Reshaping a nanobody against a bacterial ferredoxin subunit

The target is a protein from Advenella kashmirensis annotated as the ferredoxin subunit of 3-phenylpropionate/cinnamic acid dioxygenase; the sequence used here may be one domain of it. The site spans several strands, their neighbouring loops and the end of the chain.

Target sequence: MLFACIVLPIHAAPLHIQNDVSACAAIQARAVSTQADLVLADIAIDSHKPVGDCGCLSALIQYHSEVSVGGSPQVLQSGLLAVKHSEEKRLVLATEPGLIADSPVSLRFSCAPPL

The binder is a nanobody of 122 residues, starting from this sequence: QVQLQESGGGLVQAGGSLRLSCAASGNISSEDMMGWYRQAPGKEREFVAGIIDDDFISYADSVKGRFTISRDNAKNTVYLQMNSLKPEDTAVYYCAVVPVGPGPRGGLYAYWGQGTQVTVSS

The predicted pose of the binder on its target:
């Protein structure tokens, strides 16, 4: 049979991870979807030590979703998450799809700032 | 809406101990952080300790080994046991609830108590 099923690569929505706490947790994108006008990212977190060991002052890390507009980053959504163990999380990237359109999205993770 | 009530502050000599309590009312998840912050006169408010659920805990370096945070999820109450107190621990201590998840308008926010004074004399 000359045809194995040719599986063409499916372009996932371009989601770029910037992980400033990589010494404590690895973070990988799984999927991007739209539900009820929210644009959502499914991410996998592989935690191997508490984020406090990476200089975080609280038990929380912060995320930002960003797109580039005219060469300048524009934050679409920020939020807090806790990384207690290895798990999968669903994050809001944007509150409507038009804010992203077809632009690449950067998802940045860092220690939560002081409140 | 969340409301917070601190108690347990007071005057204590250096080397002494105090236990702070904070009861929260309103819609709080065990997955939200409850914590303690403090503010000395003329200084910015600083993080002291935080707890998610009843076991995921973080401390500021200045209090590690001396302070212990704990949480009773059934009562929505967080505690701060403060041992080996020093004059530099003198501050108003604020309870906070920090919702976990996306922030309104892309920002971070917390609910704050009214504060309880802790004074450590030398």
């Amino acid at each position: 049979m000359l045809f194995a099923c040719i599986v063409l690569p499916i372009h996932a929505a371009p989601l770029h991870i910037q992980n400033d706490v990589s010494a404590c947790a690895a973070i990988q994108a799984r999927a991007v979807s739209t539900q009820a006008d929210l644009v959502l990212a499914d991410i996998a977190i592989d935690s191997h030590k508490p984020v406090g060991d990476c200089g975080c002052l609280s038990a929380l890390i912060q995320y930002h979703s960003e797109v580039s507009v005219g060469g300048s980053p524009q934050v679409l959504q920020s939020g807090l998450l806790a990384v207690k163990h290895s798990e999968e999380k669903r994050l809001v990237l944007a509150t409507e799809p038009g804010l992203i359109a077809d632009s690449p999205v950067s998802l940045r993770f860092s220690c939560a700032p002081p409140l | 809406q969340v409301q917070l009530q601190e108690s347990g502050g007071g005057l204590v000599q250096a080397g002494g101990s105090l236990r702070l309590s904070c009861a929260a009312s309103g819609n709080i998840s065990s997955e939200d952080m409850m914590g303690w912050y403090r503010q000395a006169p003329g200084k910015e408010r600083e993080f002291v300790a935080g707890i998610i659920d009843d076991d995921f805990i973080s401390y500021a370096d200045s209090v590690k080994g001396r302070f212990t945070i704990s949480r009773d999820n059934a009562k929505n109450t967080v505690y701060l046991q403060m041992n080996s107190l020093k004059p530099e621990d003198t501050a108003v201590y604020y309870c906070a609830v920090v919702p976990v998840g996306p922030g309104p308008r892309g920002g971070l926010y917390a609910y704050w108590g009214q504060g309880t004074q802790v004074t450590v004399s030398s």

All structures and binding effects described here are computed predictions, and none is an experimental measurement. Residues are numbered sequentially along each chain, without an antibody numbering scheme. Each mutant is compared with the working design, meaning the best one so far.

Does p.Leu108Thr, in the binder's CDR3 loop, help or harm binding?

Prediction: It harms binding. Binder Leu108 rests against target Gln62, Leu80, Pro113 and Leu115, whereas the mutant cannot be placed reliably. Threonine is shorter and more polar, and probably covers this largely hydrophobic patch less well. Leucine stays.

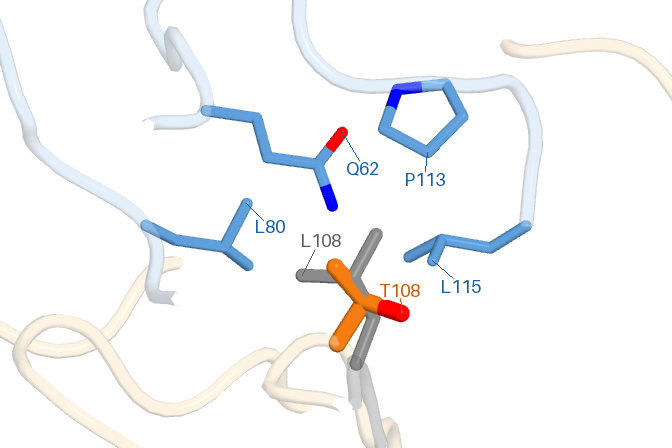
The p.Leu108Thr replacement, with the old side chain gray, the new one orange, and target Gln62, Leu80, Pro113 and Leu115 blue. In every panel, a dashed line is a polar contact in that particular model; a bond that most other predictions lack is treated as absent in the text.

Does the CDR3 mutant p.Gly106Gln bind less well than the working design?

Prediction: No, about as well. The glycine backbone hydrogen-bonds to target Ser78, which glutamine only grazes. Binder Arg45 gains a hydrogen bond to the backbone of target Leu115, while binder Ile52 leaves target Ala82. These shifts may cancel out, and glycine is retained.

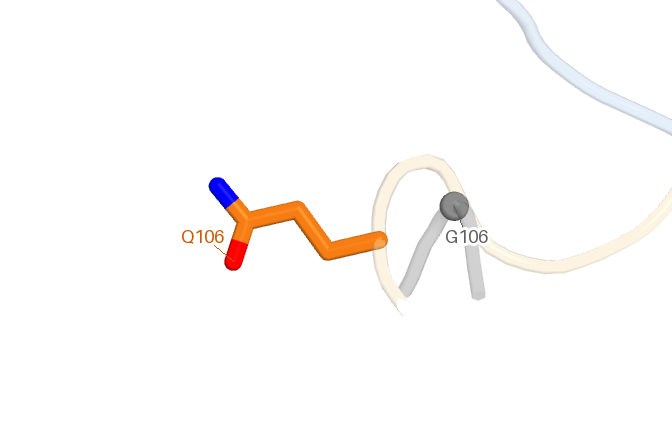
The p.Gly106Gln replacement, with the earlier binder laid onto the mutant's pose.

What is the likely effect of p.Ser58Phe in CDR2?

Prediction: Likely a large loss in binding. Binder Ser58 sits against target Ala59, and with phenylalanine no dependable pose emerges. A bulky ring may not fit so close to this target loop. The replacement is dropped.

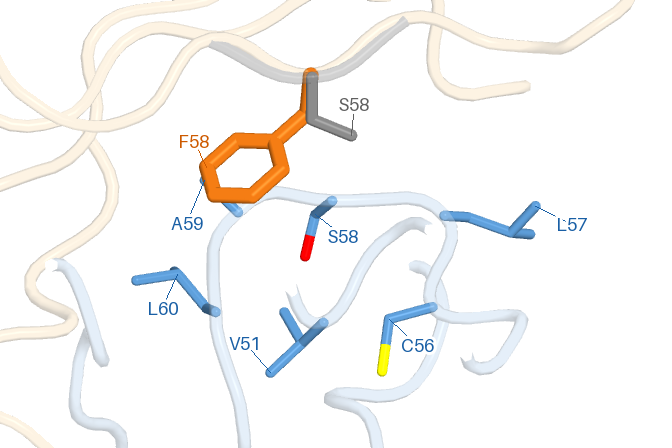
The p.Ser58Phe mutant laid onto the earlier pose, beside target Val51 and Cys56 through Leu60.

Does the CDR3 mutant p.Leu108Gly bind more tightly than the working design?

Prediction: No, binding is weaker. Glycine removes the side chain that meets target Gln62, Leu80, Pro113 and Leu115, and the binder's placement becomes uncertain. Together with the threonine result, this suggests that the starting design leans on that packing, so leucine remains.

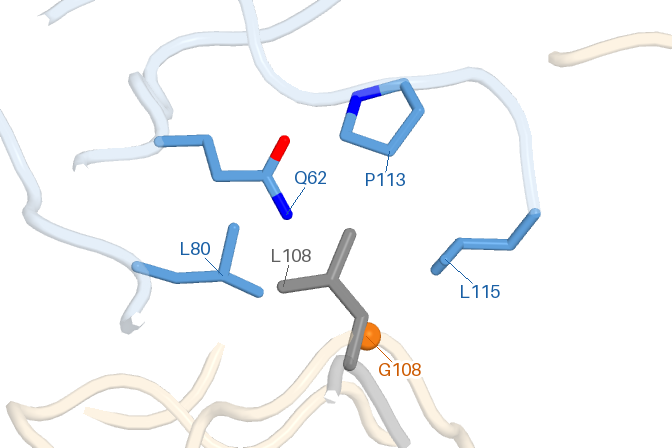
The p.Leu108Gly replacement with target Gln62, Leu80, Pro113 and Leu115.

If p.Pro104Gly goes into CDR3, is the complex more or less stable?

Prediction: Much less stable. Binder Pro104 has no steady contact with the target and the mutant has no trustworthy pose, so contacts do not explain the loss. Proline restricts the backbone and may hold the loop in a shape that flexible glycine cannot maintain. Proline stays.

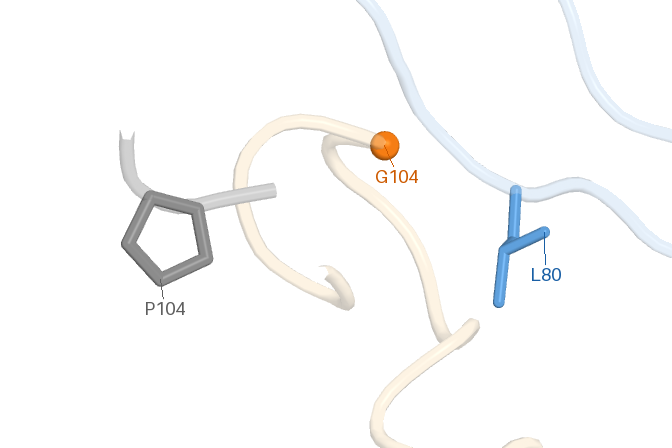
The p.Pro104Gly mutant laid onto the earlier pose, near target Leu80.

Does p.Met33Ser, in CDR1, help or harm binding?

Prediction: It harms binding greatly. Binder Met33 lies against target Leu60, while the serine mutant finds no convincing position on the target. Serine is plausibly too short to reach this part of the surface, and it is not adopted.

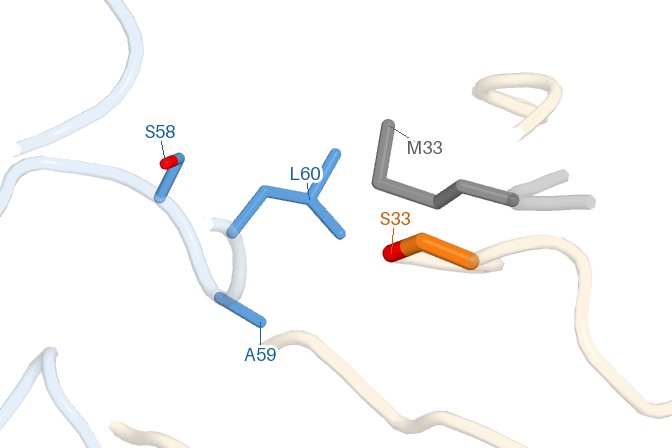
The p.Met33Ser replacement with target Ser58, Ala59 and Leu60.

Does the CDR3 mutant p.Gly103Tyr bind less well than the working design?

Prediction: No, it binds far better. Tyrosine preserves glycine's backbone hydrogen bonds to target Gln77 and Ser78. Its side chain adds packing against target Gln62, Ser78, Gly79 and Leu80, plus a hydrogen bond to Gln62. Binder Arg45 also bonds to the backbone of target Leu115. Because target Gly79 has no side chain, the strand probably offers a flat bed for the ring. Tyr103 enters the working design.

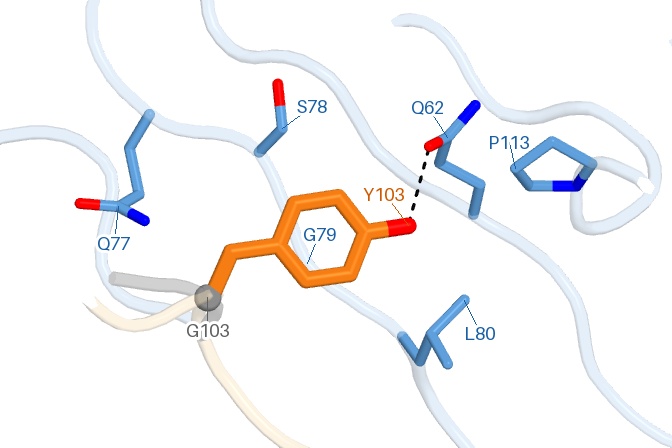
The p.Gly103Tyr replacement with target Gln62, Gln77 through Leu80, and Pro113.

What is the likely effect of p.Leu108Phe in CDR3?

Prediction: Likely a gain in binding. Phenylalanine touches target Leu80, Pro113 and Leu115, as leucine does, and may fill the patch more fully. Elsewhere, binder Phe56 reaches target Pro50, binder Val100 reaches target Leu80, and binder Ser58 hydrogen-bonds to the backbone of target Gly52. Binder Val98 and Tyr103 lose packing against target Leu115 and Gln62, respectively. Phe108 is carried forward.

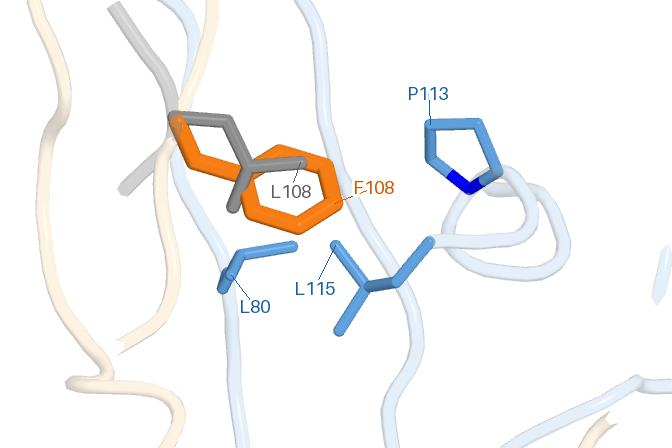
The p.Leu108Phe replacement with target Leu80, Pro113 and Leu115.

If p.Asp53Trp goes into CDR2, is the complex more or less stable?

Prediction: Less stable. Binder Asp53 forms a salt bridge with target Lys84, which tryptophan trades for packing against target Ala82, Val83 and Lys84. Binder Asp55 takes over the bridge, but binder Ile52, Ser58 and Val100 give up contacts. A small acid seems to suit the lysine better than a large ring that disturbs its neighbours. Aspartate stays.

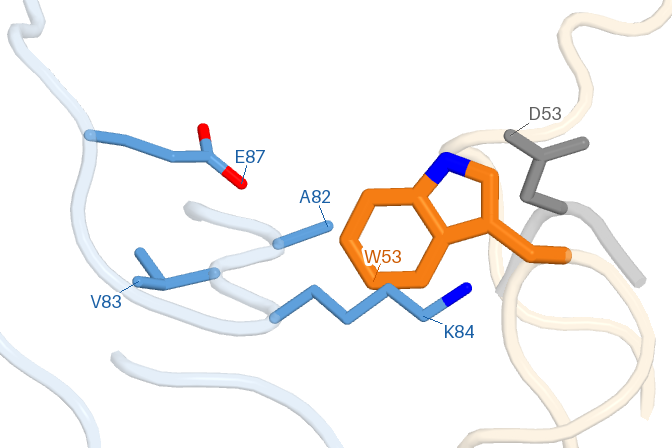
The p.Asp53Trp replacement with target Ala82, Val83, Lys84 and Glu87.

Does the CDR3 mutant p.Tyr103Leu bind more tightly than the working design?

Prediction: No, binding is far weaker. Leucine still covers target Ser78, Gly79 and Leu80 and keeps the backbone bond to Ser78. However, the hydrogen bonds to target Gln62 and Gln77 disappear, and binder Pro102 comes away from Gln77. A branched aliphatic group appears to be a poor substitute for a flat ring with a polar tip. Tyrosine is retained.

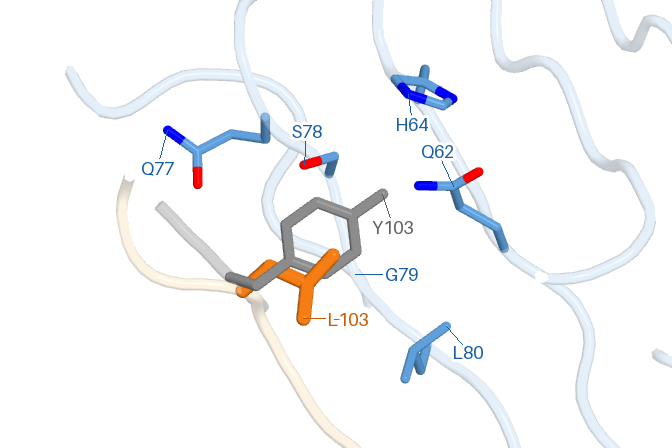
The p.Tyr103Leu replacement with target Gln62, His64 and Gln77 through Leu80.

Does p.Tyr103Ile, at the same position, help or harm binding?

Prediction: It harms binding severely. Like leucine, isoleucine keeps the strand packing but loses the bonds to target Gln62 and Gln77, along with binder Pro102's contact with Gln77. New packing between binder Val100 and target Ala82 does not compensate. Hydrophobicity alone seems insufficient here, and tyrosine stays.

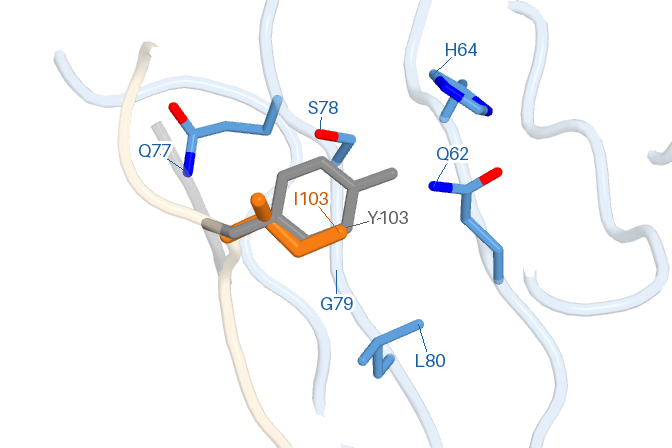
The p.Tyr103Ile replacement with target Gln62, His64 and Gln77 through Leu80.

Does the CDR1 mutant p.Met33Glu bind less well than the working design?

Prediction: No, it binds better. Methionine touches target Ser58, Ala59 and Leu60; glutamate keeps the latter two and hydrogen-bonds to the Ala59 backbone. It probably supplies the reach that serine lacks, along with a useful polar end. Binder Tyr37 gains contacts with target Pro114 and Leu115, and binder Glu31 with target Ala82, although binder Phe56, Ser58 and Pro102 lose some. Glu33 joins the working design.

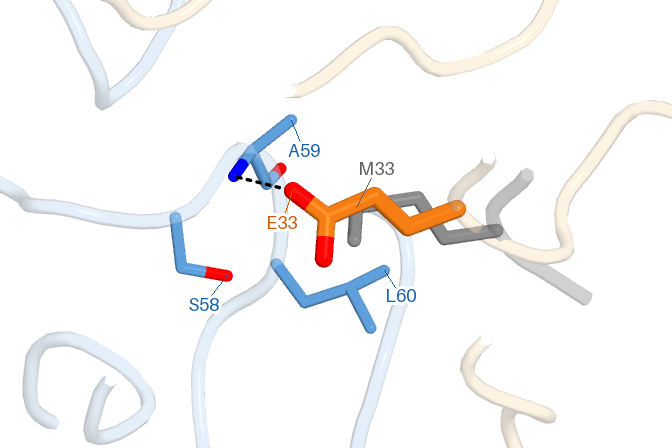
The p.Met33Glu replacement with target Ser58, Ala59 and Leu60.

What is the likely effect of p.Glu31Asp in CDR1?

Prediction: Likely no real change. In the working design, binder Glu31 forms a salt bridge with target Lys89 but lies near the like charge of target Glu87. Aspartate pairs with target Lys84 instead, and both acids touch target Ala82. Either lysine seems an adequate partner. Glutamate remains.

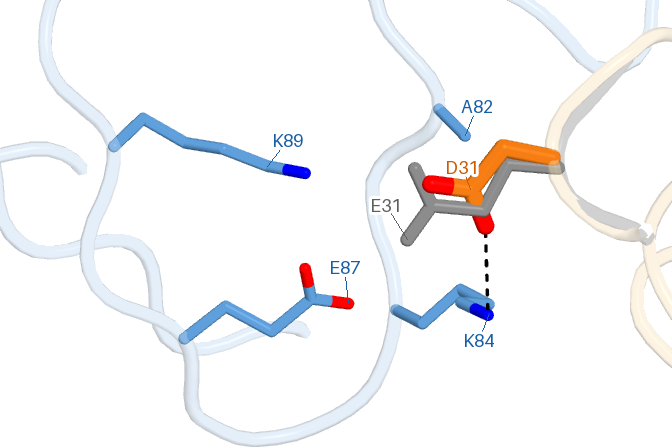
The p.Glu31Asp replacement with target Ala82, Lys84, Glu87 and Lys89.

Does the CDR3 mutant p.Phe108Ala bind more tightly than the working design?

Prediction: No, binding is essentially unchanged. Phenylalanine now meets target Gln62, Gly79, Leu80 and Pro113, while alanine reaches only Leu80. Among other shifts, new hydrogen bonds from binder Tyr103 to target Gln62 and from binder Glu33 to target Ser58 may offset the lost packing. Bulk here may matter less than in the starting design, now that Tyr103 covers the adjoining surface. Phenylalanine is kept.

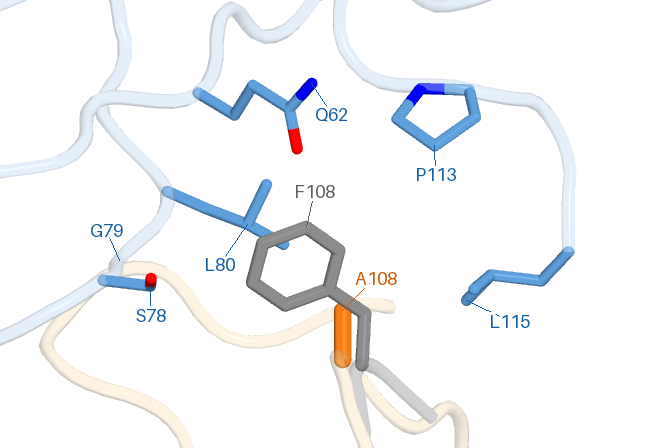
The p.Phe108Ala replacement with target Gln62, Ser78 through Leu80, Pro113 and Leu115.

If p.Gly101Tyr goes into CDR3, is the complex more or less stable?

Prediction: Far less stable. Binder Gly101 makes a backbone-to-backbone hydrogen bond with target Leu80, which tyrosine merely brushes. Binder Tyr103 also loses its bonds to target Ser78 and its packing against Gly79, though it reaches target Val92. The added bulk probably pushes the loop off the strand. Glycine stays.

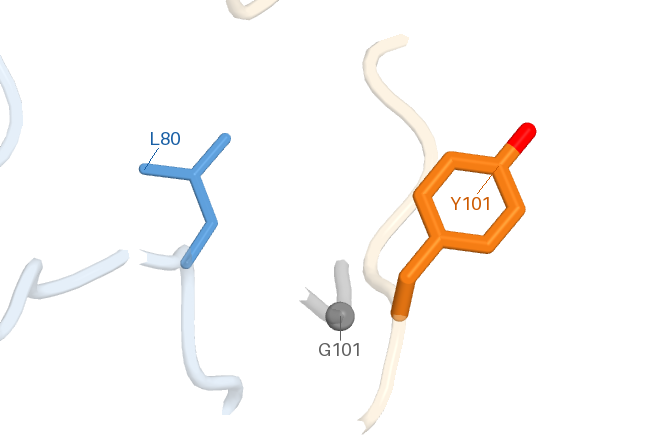
The p.Gly101Tyr replacement with target Leu80.

Does p.Phe56Val, in CDR2, help or harm binding?

Prediction: Neither, really. Phenylalanine lies against target Pro50, Lys84 and His85, and valine keeps all but His85. Elsewhere, contacts are both gained and lost. A smaller hydrophobic side chain appears sufficient, but the working design is unchanged.

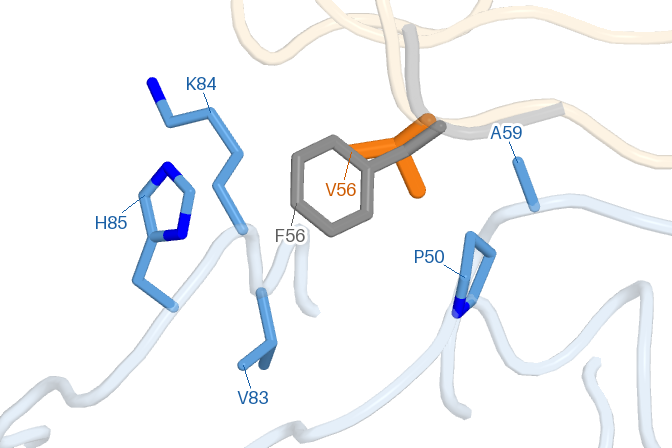
The p.Phe56Val replacement with target Pro50, Ala59, Val83, Lys84 and His85.

Does the CDR3 mutant p.Tyr109Asn bind less well than the working design?

Prediction: Yes, less well. Tyrosine only skims target Leu115 and asparagine makes no lasting contact, so direct contacts explain little. Binder Phe108 leaves target Gly79 while binder Ala110 meets target Leu115, hinting that the tyrosine helps shape the loop. It is retained.

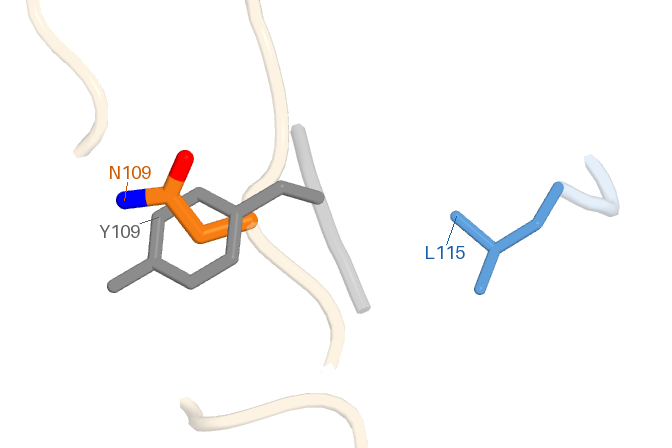
The p.Tyr109Asn replacement with target Leu115.

Does the CDR3 mutant p.Tyr103Gly bind more tightly than the working design?

Prediction: No, binding is weaker. Glycine keeps the backbone pairing with target Ser78 but loses a further bond to that residue and the packing against target Gly79 and Leu80. Binder Phe108 also parts from target Gln62. Tyrosine has no hydrogen bond to Gln62 in this working design, which suggests that the ring itself contributes. Tyrosine stays.

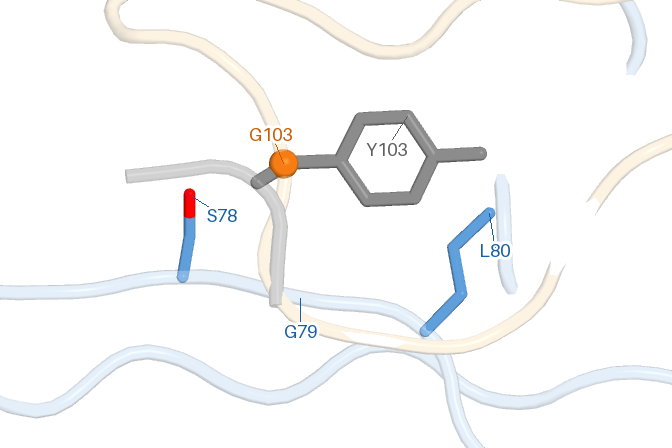
The p.Tyr103Gly replacement with target Ser78, Gly79 and Leu80.

The best design overall carries p.Met33Glu, p.Gly103Tyr and p.Leu108Phe. It is predicted to bind far better than the starting design, and its interface is modelled with confidence.

Final sequence: QVQLQESGGGLVQAGGSLRLSCAASGNISSEDEMGWYRQAPGKEREFVAGIIDDDFISYADSVKGRFTISRDNAKNTVYLQMNSLKPEDTAVYYCAVVPVGPYPRGGFYAYWGQGTQVTVSS

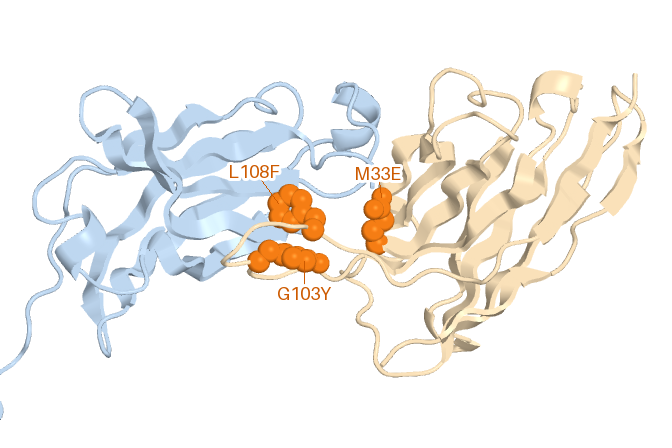
The whole final complex, with the target pale blue, the binder pale orange, and the side chains that differ from the start as orange spheres.

The predictions favor a binder whose CDR3 runs closely along the target strand from Ser78 to Leu80. That calls for Gly101 for backbone pairing, the flat ring of Tyr103 over the strand, and Pro104 and Tyr109, probably for loop shape. At binder position 108, phenylalanine improves on leucine, although alanine does about as well once Tyr103 and Glu33 are present.

In the other binder loops, the predictions favor glutamate at 33 to reach the backbone of target Ala59, a small residue at 58, and aspartate at 53 facing target Lys84. Either acid serves at binder position 31, and phenylalanine or valine at 56. Binder framework residues Tyr37, Arg45, Phe47 and Trp112 hold the end of the target chain, but no mutant tests them. The replacements to avoid, by these predictions, are large rings at 53, 58 and 101, leucine, isoleucine or glycine at 103, serine at 33, glycine at 104, asparagine at 109 and, at least in the starting design, threonine or glycine at 108.